# Nanobody design against a Clostridium DUF3006 protein

The target was a DUF3006 domain-containing protein from Clostridium, possibly a single domain of it. The binder was a 125-residue nanobody, numbered sequentially along its chain.

Target sequence: MKATIIKFEGICAICKTEDLSVIAIRKVNLPIEALEGDLLNIDTDTITIENKSIESPSDFKNDISLNLW

Starting nanobody: QVQLQESGGGLVQPGGSLRLSCAASGFTISDYDMGWFRQAPGKEREFVAASYKILRSTNYADSVKGRFTISTDNAKNTVYLQMNSLNSGDTAVYYCAARRLEPLYERKNGPADYWGQGTQVTVSS

The target site included a strand running through Val22, Ile23, Ala24 and Arg26, the region from Ile42 to Ile47, and a tail ending in Trp69. All structures were models, and the effects on binding are estimates that no experiment has tested. Mutations always refer to the nanobody, and each mutant was made from and compared with the working design, the best one so far.

## 1. p.Leu104Gln/p.Arg107Val

In CDR3, Leu104 lay against target Asn29, Asp45, Thr46 and Ile47, while Arg107 grazed target Val22 and Ile23. Predicted affinity fell, and the mutant could not be placed reliably. A polar amide may have suited the leucine's niche poorly, although the arginine change could also have mattered.

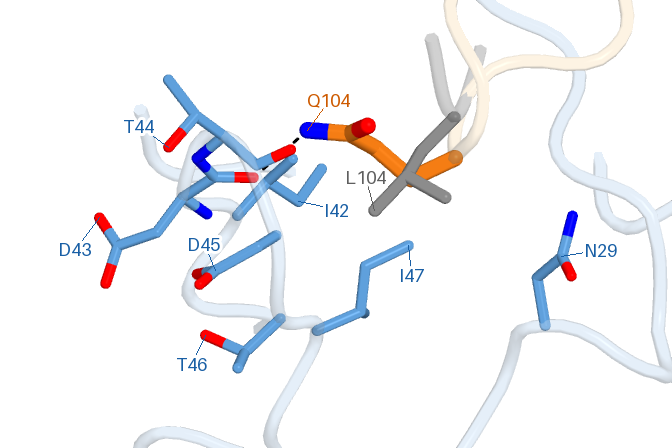
p.Leu104Gln near target Asn29 and Ile42 to Ile47, with the old side chain gray, the new one orange and target residues blue. Each close-up shows one of several predicted models, with close polar atoms joined by dashes; only those that persist from model to model count as bonds in the text.

## 2. p.Ile54Val/p.Gly110Glu

Ile54 in CDR2 packed against target Arg26 and made a backbone hydrogen bond to it; Gly110 hardly reached target Trp69. Predicted affinity held steady, so the working design stayed. Val54 nearly lost Arg26, and binder Lys108 lost some contacts, but Glu110 gained a backbone hydrogen bond to Trp69 and CDR2 reached target Leu68. Gains and losses probably cancelled.

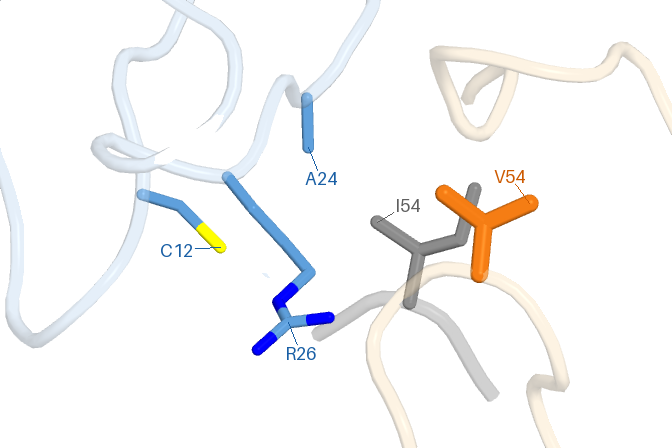
p.Ile54Val beside target Cys12, Ala24 and Arg26.

## 3. p.Arg99Tyr/p.Tyr105Pro

Within CDR3, Arg99 rested on target Trp69, and Tyr105 on target Met1, Ile23 and Ile42. The pair lowered predicted affinity and left no dependable pose. Proline lacks tyrosine's broad ring and restricts the backbone, either of which could have disrupted that hydrophobic contact.

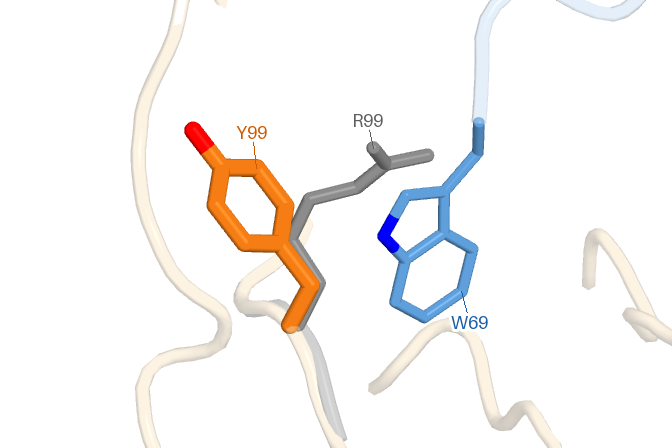
p.Arg99Tyr by target Trp69, overlaid on the earlier pose.

## 4. p.Ala97Ser/p.Leu104Ile

Ala97 touched target Trp69, and Leu104 sat by target Asn29 and Ile47. Although both changes were conservative, predicted affinity dropped. Without a trustworthy pose, the cause was unclear: isoleucine branches closer to the backbone, and serine brings polarity near the tryptophan.

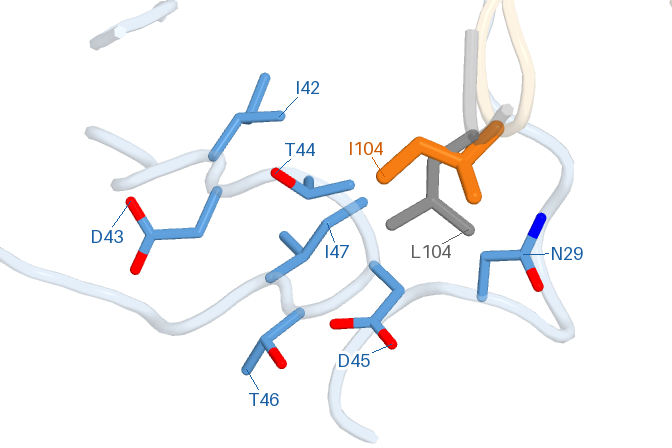
p.Leu104Ile near target Asn29 and Ile42 to Ile47.

## 5. p.Ile54Met/p.Arg99Gly

Ile54 contacted target Arg26, and Arg99 contacted target Trp69. Predicted affinity declined, with no convincing complex. Glycine removed an entire side chain from beside the tryptophan, a plausible cost that could not be separated from the methionine's effect.

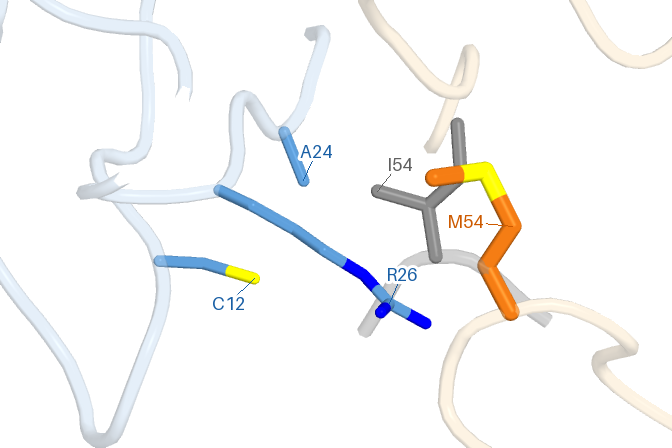
p.Ile54Met beside target Cys12, Ala24 and Arg26.

## 6. p.Asp33Tyr/p.Leu104Thr

Asp33 in CDR1 bordered target Trp69, while Leu104 leaned on target Asp45 to Ile47. This mutant lost predicted affinity, and its placement was uncertain. Threonine may have been too short to replace leucine, or tyrosine may have crowded the tryptophan.

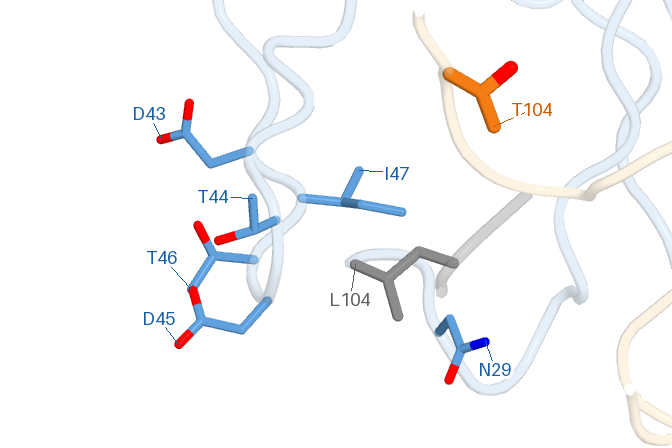
p.Leu104Thr near target Asn29 and Asp43 to Ile47, overlaid on the earlier pose.

## 7. p.Ala50Asp/p.Leu104Ser

Ala50 in CDR2 packed against target Trp69, and Leu104 against the patch around target Ile47. Predicted affinity went down, and no clear binding mode emerged. Both mutations made nonpolar contacts polar, and burying an aspartate beside the tryptophan would probably be costly.

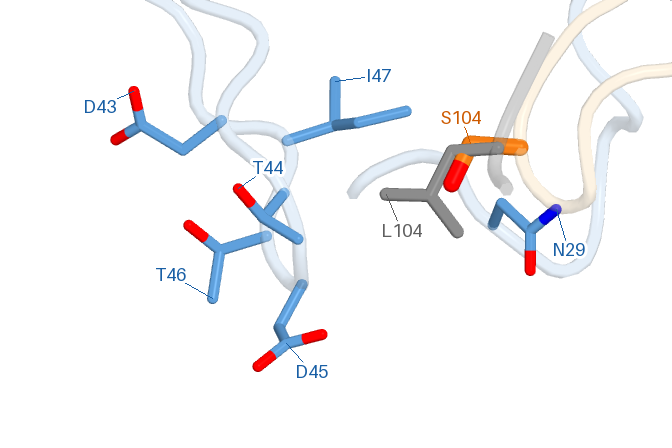
p.Leu104Ser near target Asn29 and Asp43 to Ile47.

## 8. p.Arg56Trp/p.Tyr105Lys

Arg56 in CDR2 touched target Ile11 and sat near the like charge of target Arg26; Tyr105 covered target Met1, Ile23 and Ile42. The result was a fall in predicted affinity, without a reliable pose. Any relief from repulsion may have been outweighed by tryptophan's bulk or by lysine's charge on a hydrophobic patch.

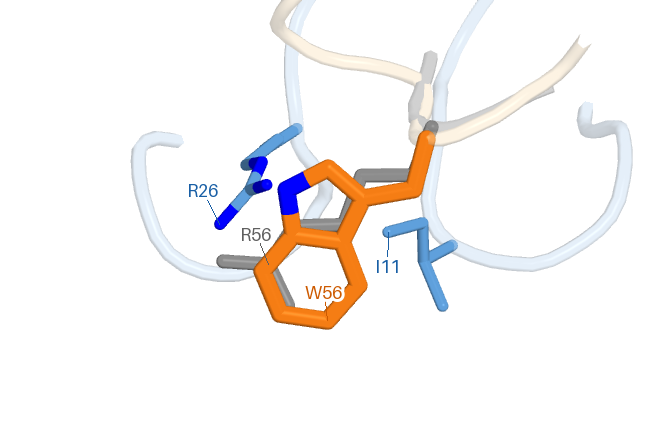
p.Arg56Trp by target Ile11 and Arg26, overlaid on the earlier pose.

## 9. p.Gly35Tyr/p.Tyr105Met

Gly35 in CDR1 only brushed target Trp69, whereas Tyr105 packed on target Met1, Ile23 and Ile42. Predicted affinity decreased, and the complex was poorly defined. Tyr35 may have taken space the tryptophan needed, and methionine, though hydrophobic, lacks a flat ring.

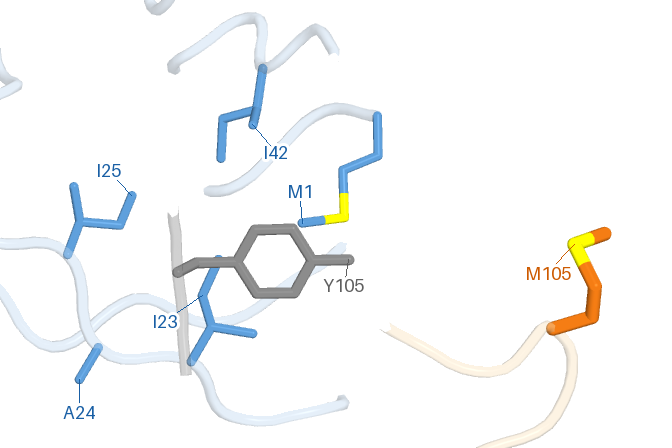
p.Tyr105Met by target Met1, Ile23 to Ile25 and Ile42, overlaid on the earlier pose.

## 10. p.Leu55Phe/p.Asn109Phe

Leu55 in CDR2 met target Cys12, and Asn109 in CDR3 hydrogen-bonded to the backbone of target Val22. Predicted affinity fell, and no pose was credible. Phenylalanine cannot make that side-chain hydrogen bond, and either new ring might have been too large.

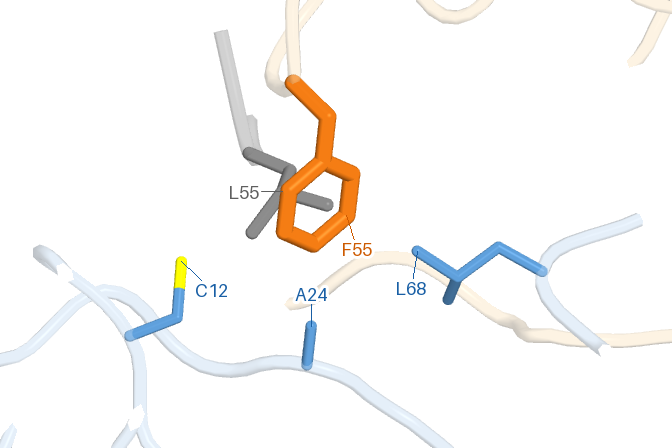
p.Leu55Phe among target Cys12, Ala24 and Leu68.

## 11. p.Tyr52Phe/p.Lys53Ser

In CDR2, Tyr52 lay against target Trp69, and Lys53 made only glancing contact with target Arg26. Together the mutations reduced predicted affinity and left the binding mode unresolved. The original contacts offered little explanation, since the ring was retained and the lysine was peripheral.

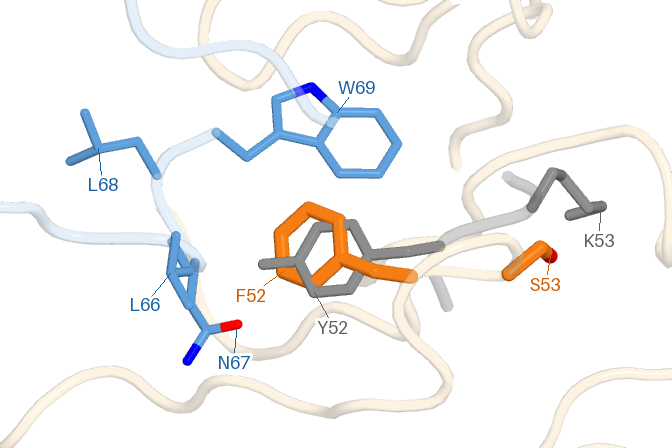
p.Tyr52Phe/p.Lys53Ser near target Leu66 to Trp69.

## 12. p.Glu106Met/p.Lys108Ile

Glu106 formed a backbone hydrogen bond with target Ala24. Lys108 formed similar bonds with target Val22 and Trp69, packed on Val22 and Ile23, and bonded to the Leu66 backbone.

Predicted affinity was essentially unchanged, and the mutant was set aside. The backbone bonds to Ala24 and Val22 survived, and Ile108 added packing on Ala24 and Leu66. However, its bonds to the tail disappeared, and binder Phe47, Ala50 and Tyr52 lost Trp69, perhaps offsetting the gain.

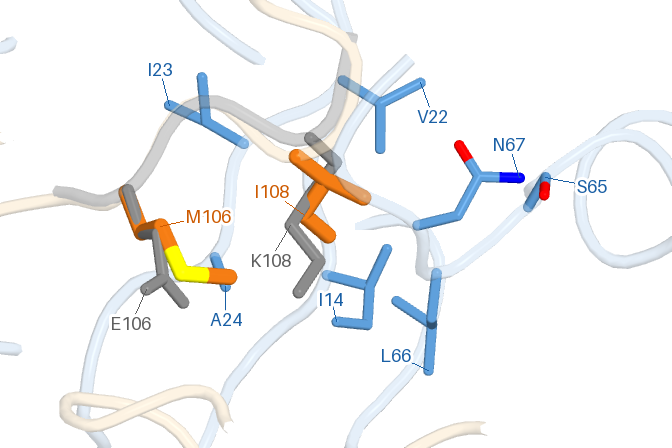
p.Glu106Met/p.Lys108Ile near target Ile14, Val22 to Ala24 and Ser65 to Asn67.

## 13. p.Arg99Tyr/p.Leu104Arg

Arg99 flanked target Trp69, and Leu104 nestled by target Asn29, Asp45, Thr46 and Ile47. Lower predicted affinity followed, with no secure placement. Despite the nearby aspartate, arginine may have fitted leucine's niche badly, though Tyr99 was also suspect after mutant 3.

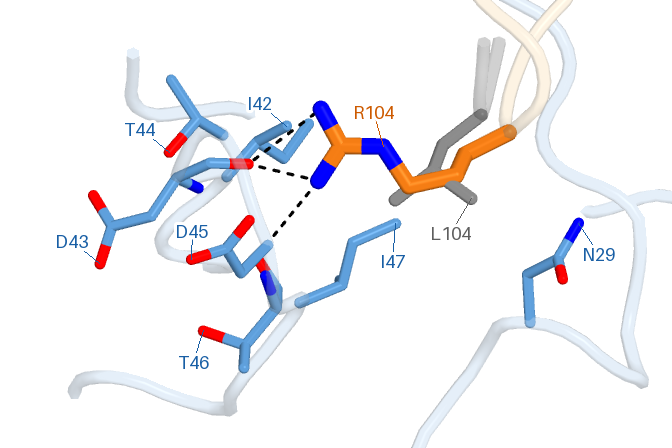
p.Leu104Arg near target Asn29 and Ile42 to Ile47.

## 14. p.Tyr52Leu/p.Asn109Ser

Tyr52 packed on target Trp69, and Asn109 bonded to the target Val22 backbone. Predicted affinity weakened, and the pose was unreliable. Leucine gave up aromatic contact with the tryptophan, and serine may have been too short to reach the strand.

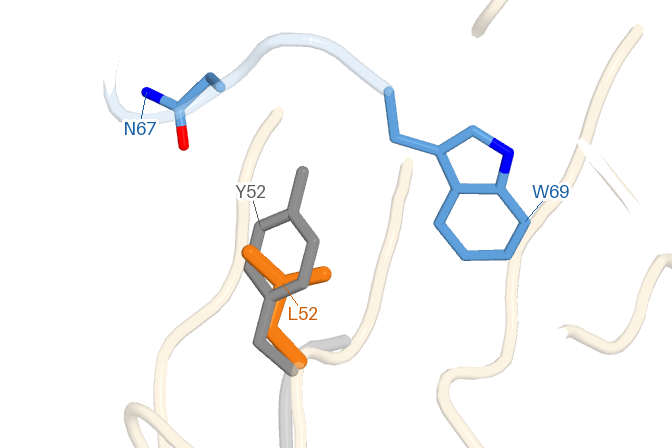
p.Tyr52Leu by target Asn67 and Trp69, overlaid on the earlier pose.

## 15. p.Tyr52Phe/p.Ala112Pro

Tyr52 rested on target Trp69, which Ala112 in CDR3 scarcely touched. Predicted affinity rose, and this mutant became the working design. Phe52 packed on both Leu68 and Trp69 of the target, Pro112 pressed against Trp69, and binder Lys108 reached target Ala24.

Proline probably added nonpolar surface and stiffened the loop. Phe52 had also appeared in mutant 11, so the partner mutation evidently mattered, but neither change was tested alone.

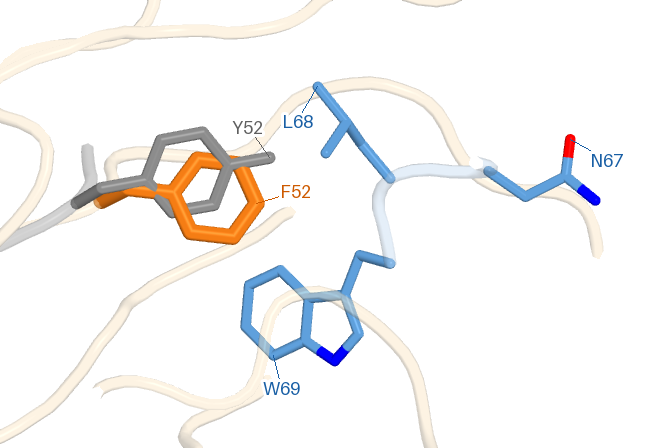
p.Tyr52Phe beside target Asn67, Leu68 and Trp69.

## 16. p.Tyr105Glu/p.Pro111Asp

Tyr105 lay across target Met1, Ile23 and Ile42, while Pro111 had no consistent target contact. Predicted affinity fell sharply, and no reliable complex formed in the model. A carboxylate on that hydrophobic patch was probably unfavorable, and removing proline may also have loosened CDR3.

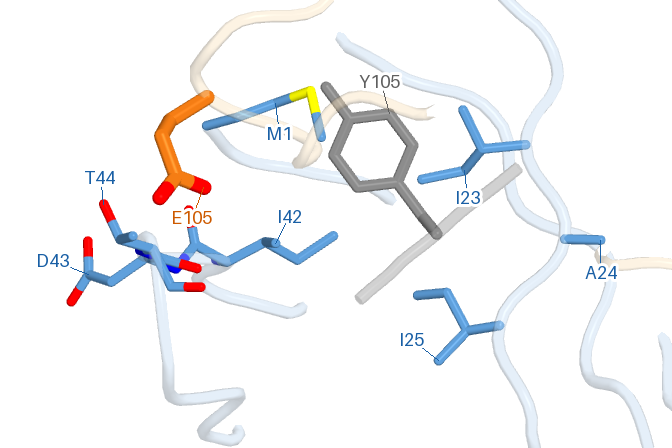
p.Tyr105Glu by target Met1, Ile23 to Ile25 and Ile42 to Thr44, overlaid on the earlier pose.

## 17. p.Arg56Glu/p.Arg99Met

Arg56 packed on target Ile11 near the positive charge of target Arg26, and Arg99 packed on target Trp69. A large rise in predicted affinity made this the working design.

Glu56 kept Ile11 and formed a salt bridge with Arg26, while Met99 kept Trp69. Binder Asn59 gained a hydrogen bond to the Trp69 backbone, although Asp33 lost Trp69 and Lys108 lost Ala24. Turning repulsion into attraction probably helped, as might a flexible, uncharged neighbor for the tryptophan; their shares were not separable.

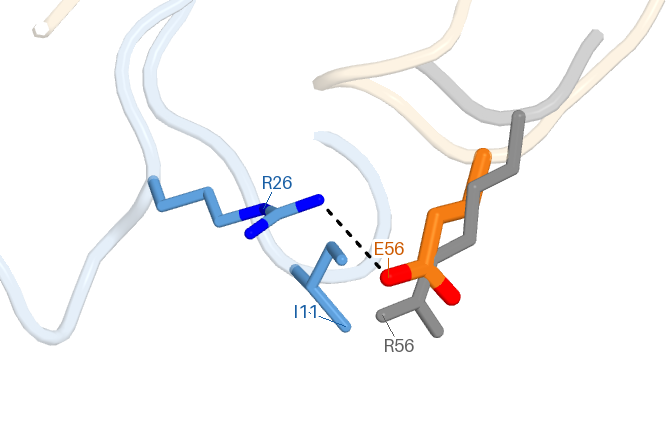
p.Arg56Glu by target Ile11 and Arg26.

## 18. p.Ile54Asp/p.Lys108Leu

Ile54 packed against target Arg26 and made a backbone hydrogen bond to it. Lys108 packed on target Val22 and made backbone bonds with Val22 and Trp69. Predicted affinity rose, and both mutations were carried forward.

Asp54 lost the backbone bond but formed a salt bridge with Arg26, as Glu56 lost its own. Leu108 kept both backbone bonds and extended its packing to target Ile23, Ala24 and Leu68. Binder Lys53 and Asn59 lost hydrogen bonds to Arg26 and Trp69, respectively. Because the salt bridge merely moved, the broader hydrophobic contact was a plausible, unproven source of the gain.

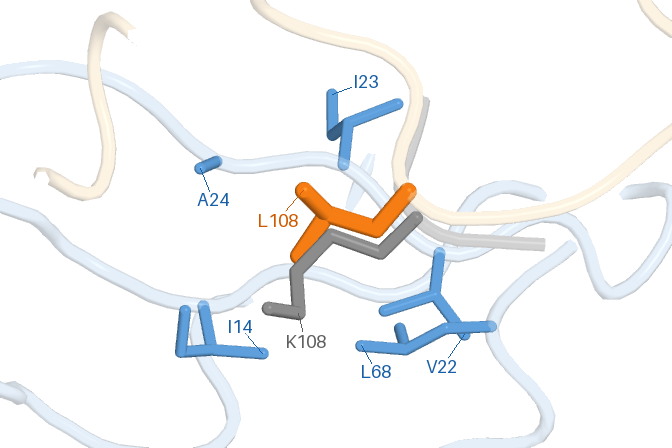
p.Lys108Leu among target Ile14, Val22 to Ala24 and Leu68.

## Final design and target preferences

The best design carried p.Tyr52Phe/p.Ile54Asp/p.Arg56Glu/p.Arg99Met/p.Lys108Leu/p.Ala112Pro. Its predicted affinity was far above that of the starting nanobody, and its interface was modeled with confidence.

Final sequence: QVQLQESGGGLVQPGGSLRLSCAASGFTISDYDMGWFRQAPGKEREFVAASFKDLESTNYADSVKGRFTISTDNAKNTVYLQMNSLNSGDTAVYYCAAMRLEPLYERLNGPPDYWGQGTQVTVSS

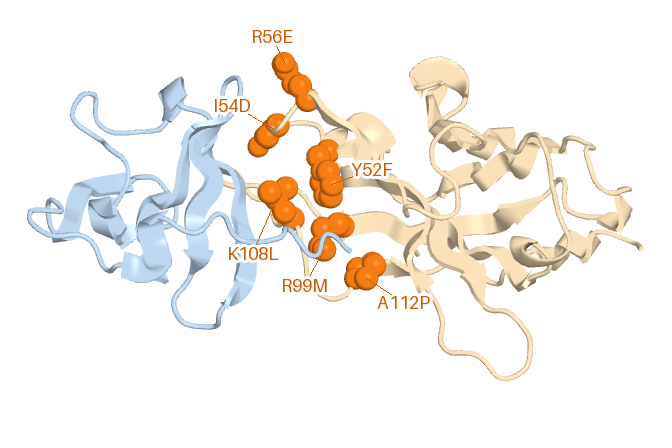
The whole final complex, with the target pale blue, the nanobody pale orange and the changed side chains as orange spheres.

The predictions favored a nonpolar cradle for target Trp69, made from binder Phe37, Phe47, Ala50, Phe52, Met99 and Pro112. They also favored an acidic CDR2 side chain, at position 54 or 56, facing target Arg26. Along the target strand, they favored backbone pairing through binder positions 106 and 108, leucine at 108 for hydrophobic packing, and Asn109 for its hydrogen bond to Val22.

Binder Leu104, beside target Ile47, and Tyr105, on target Met1, Ile23 and Ile42, appeared best left alone. Every mutant altering either lost predicted affinity, though each carried a second mutation. With the same caveat, the predictions argued against replacing Asn109, leaving a positive charge at 56 near Arg26, or surrounding Trp69 with added tyrosines or a buried charge.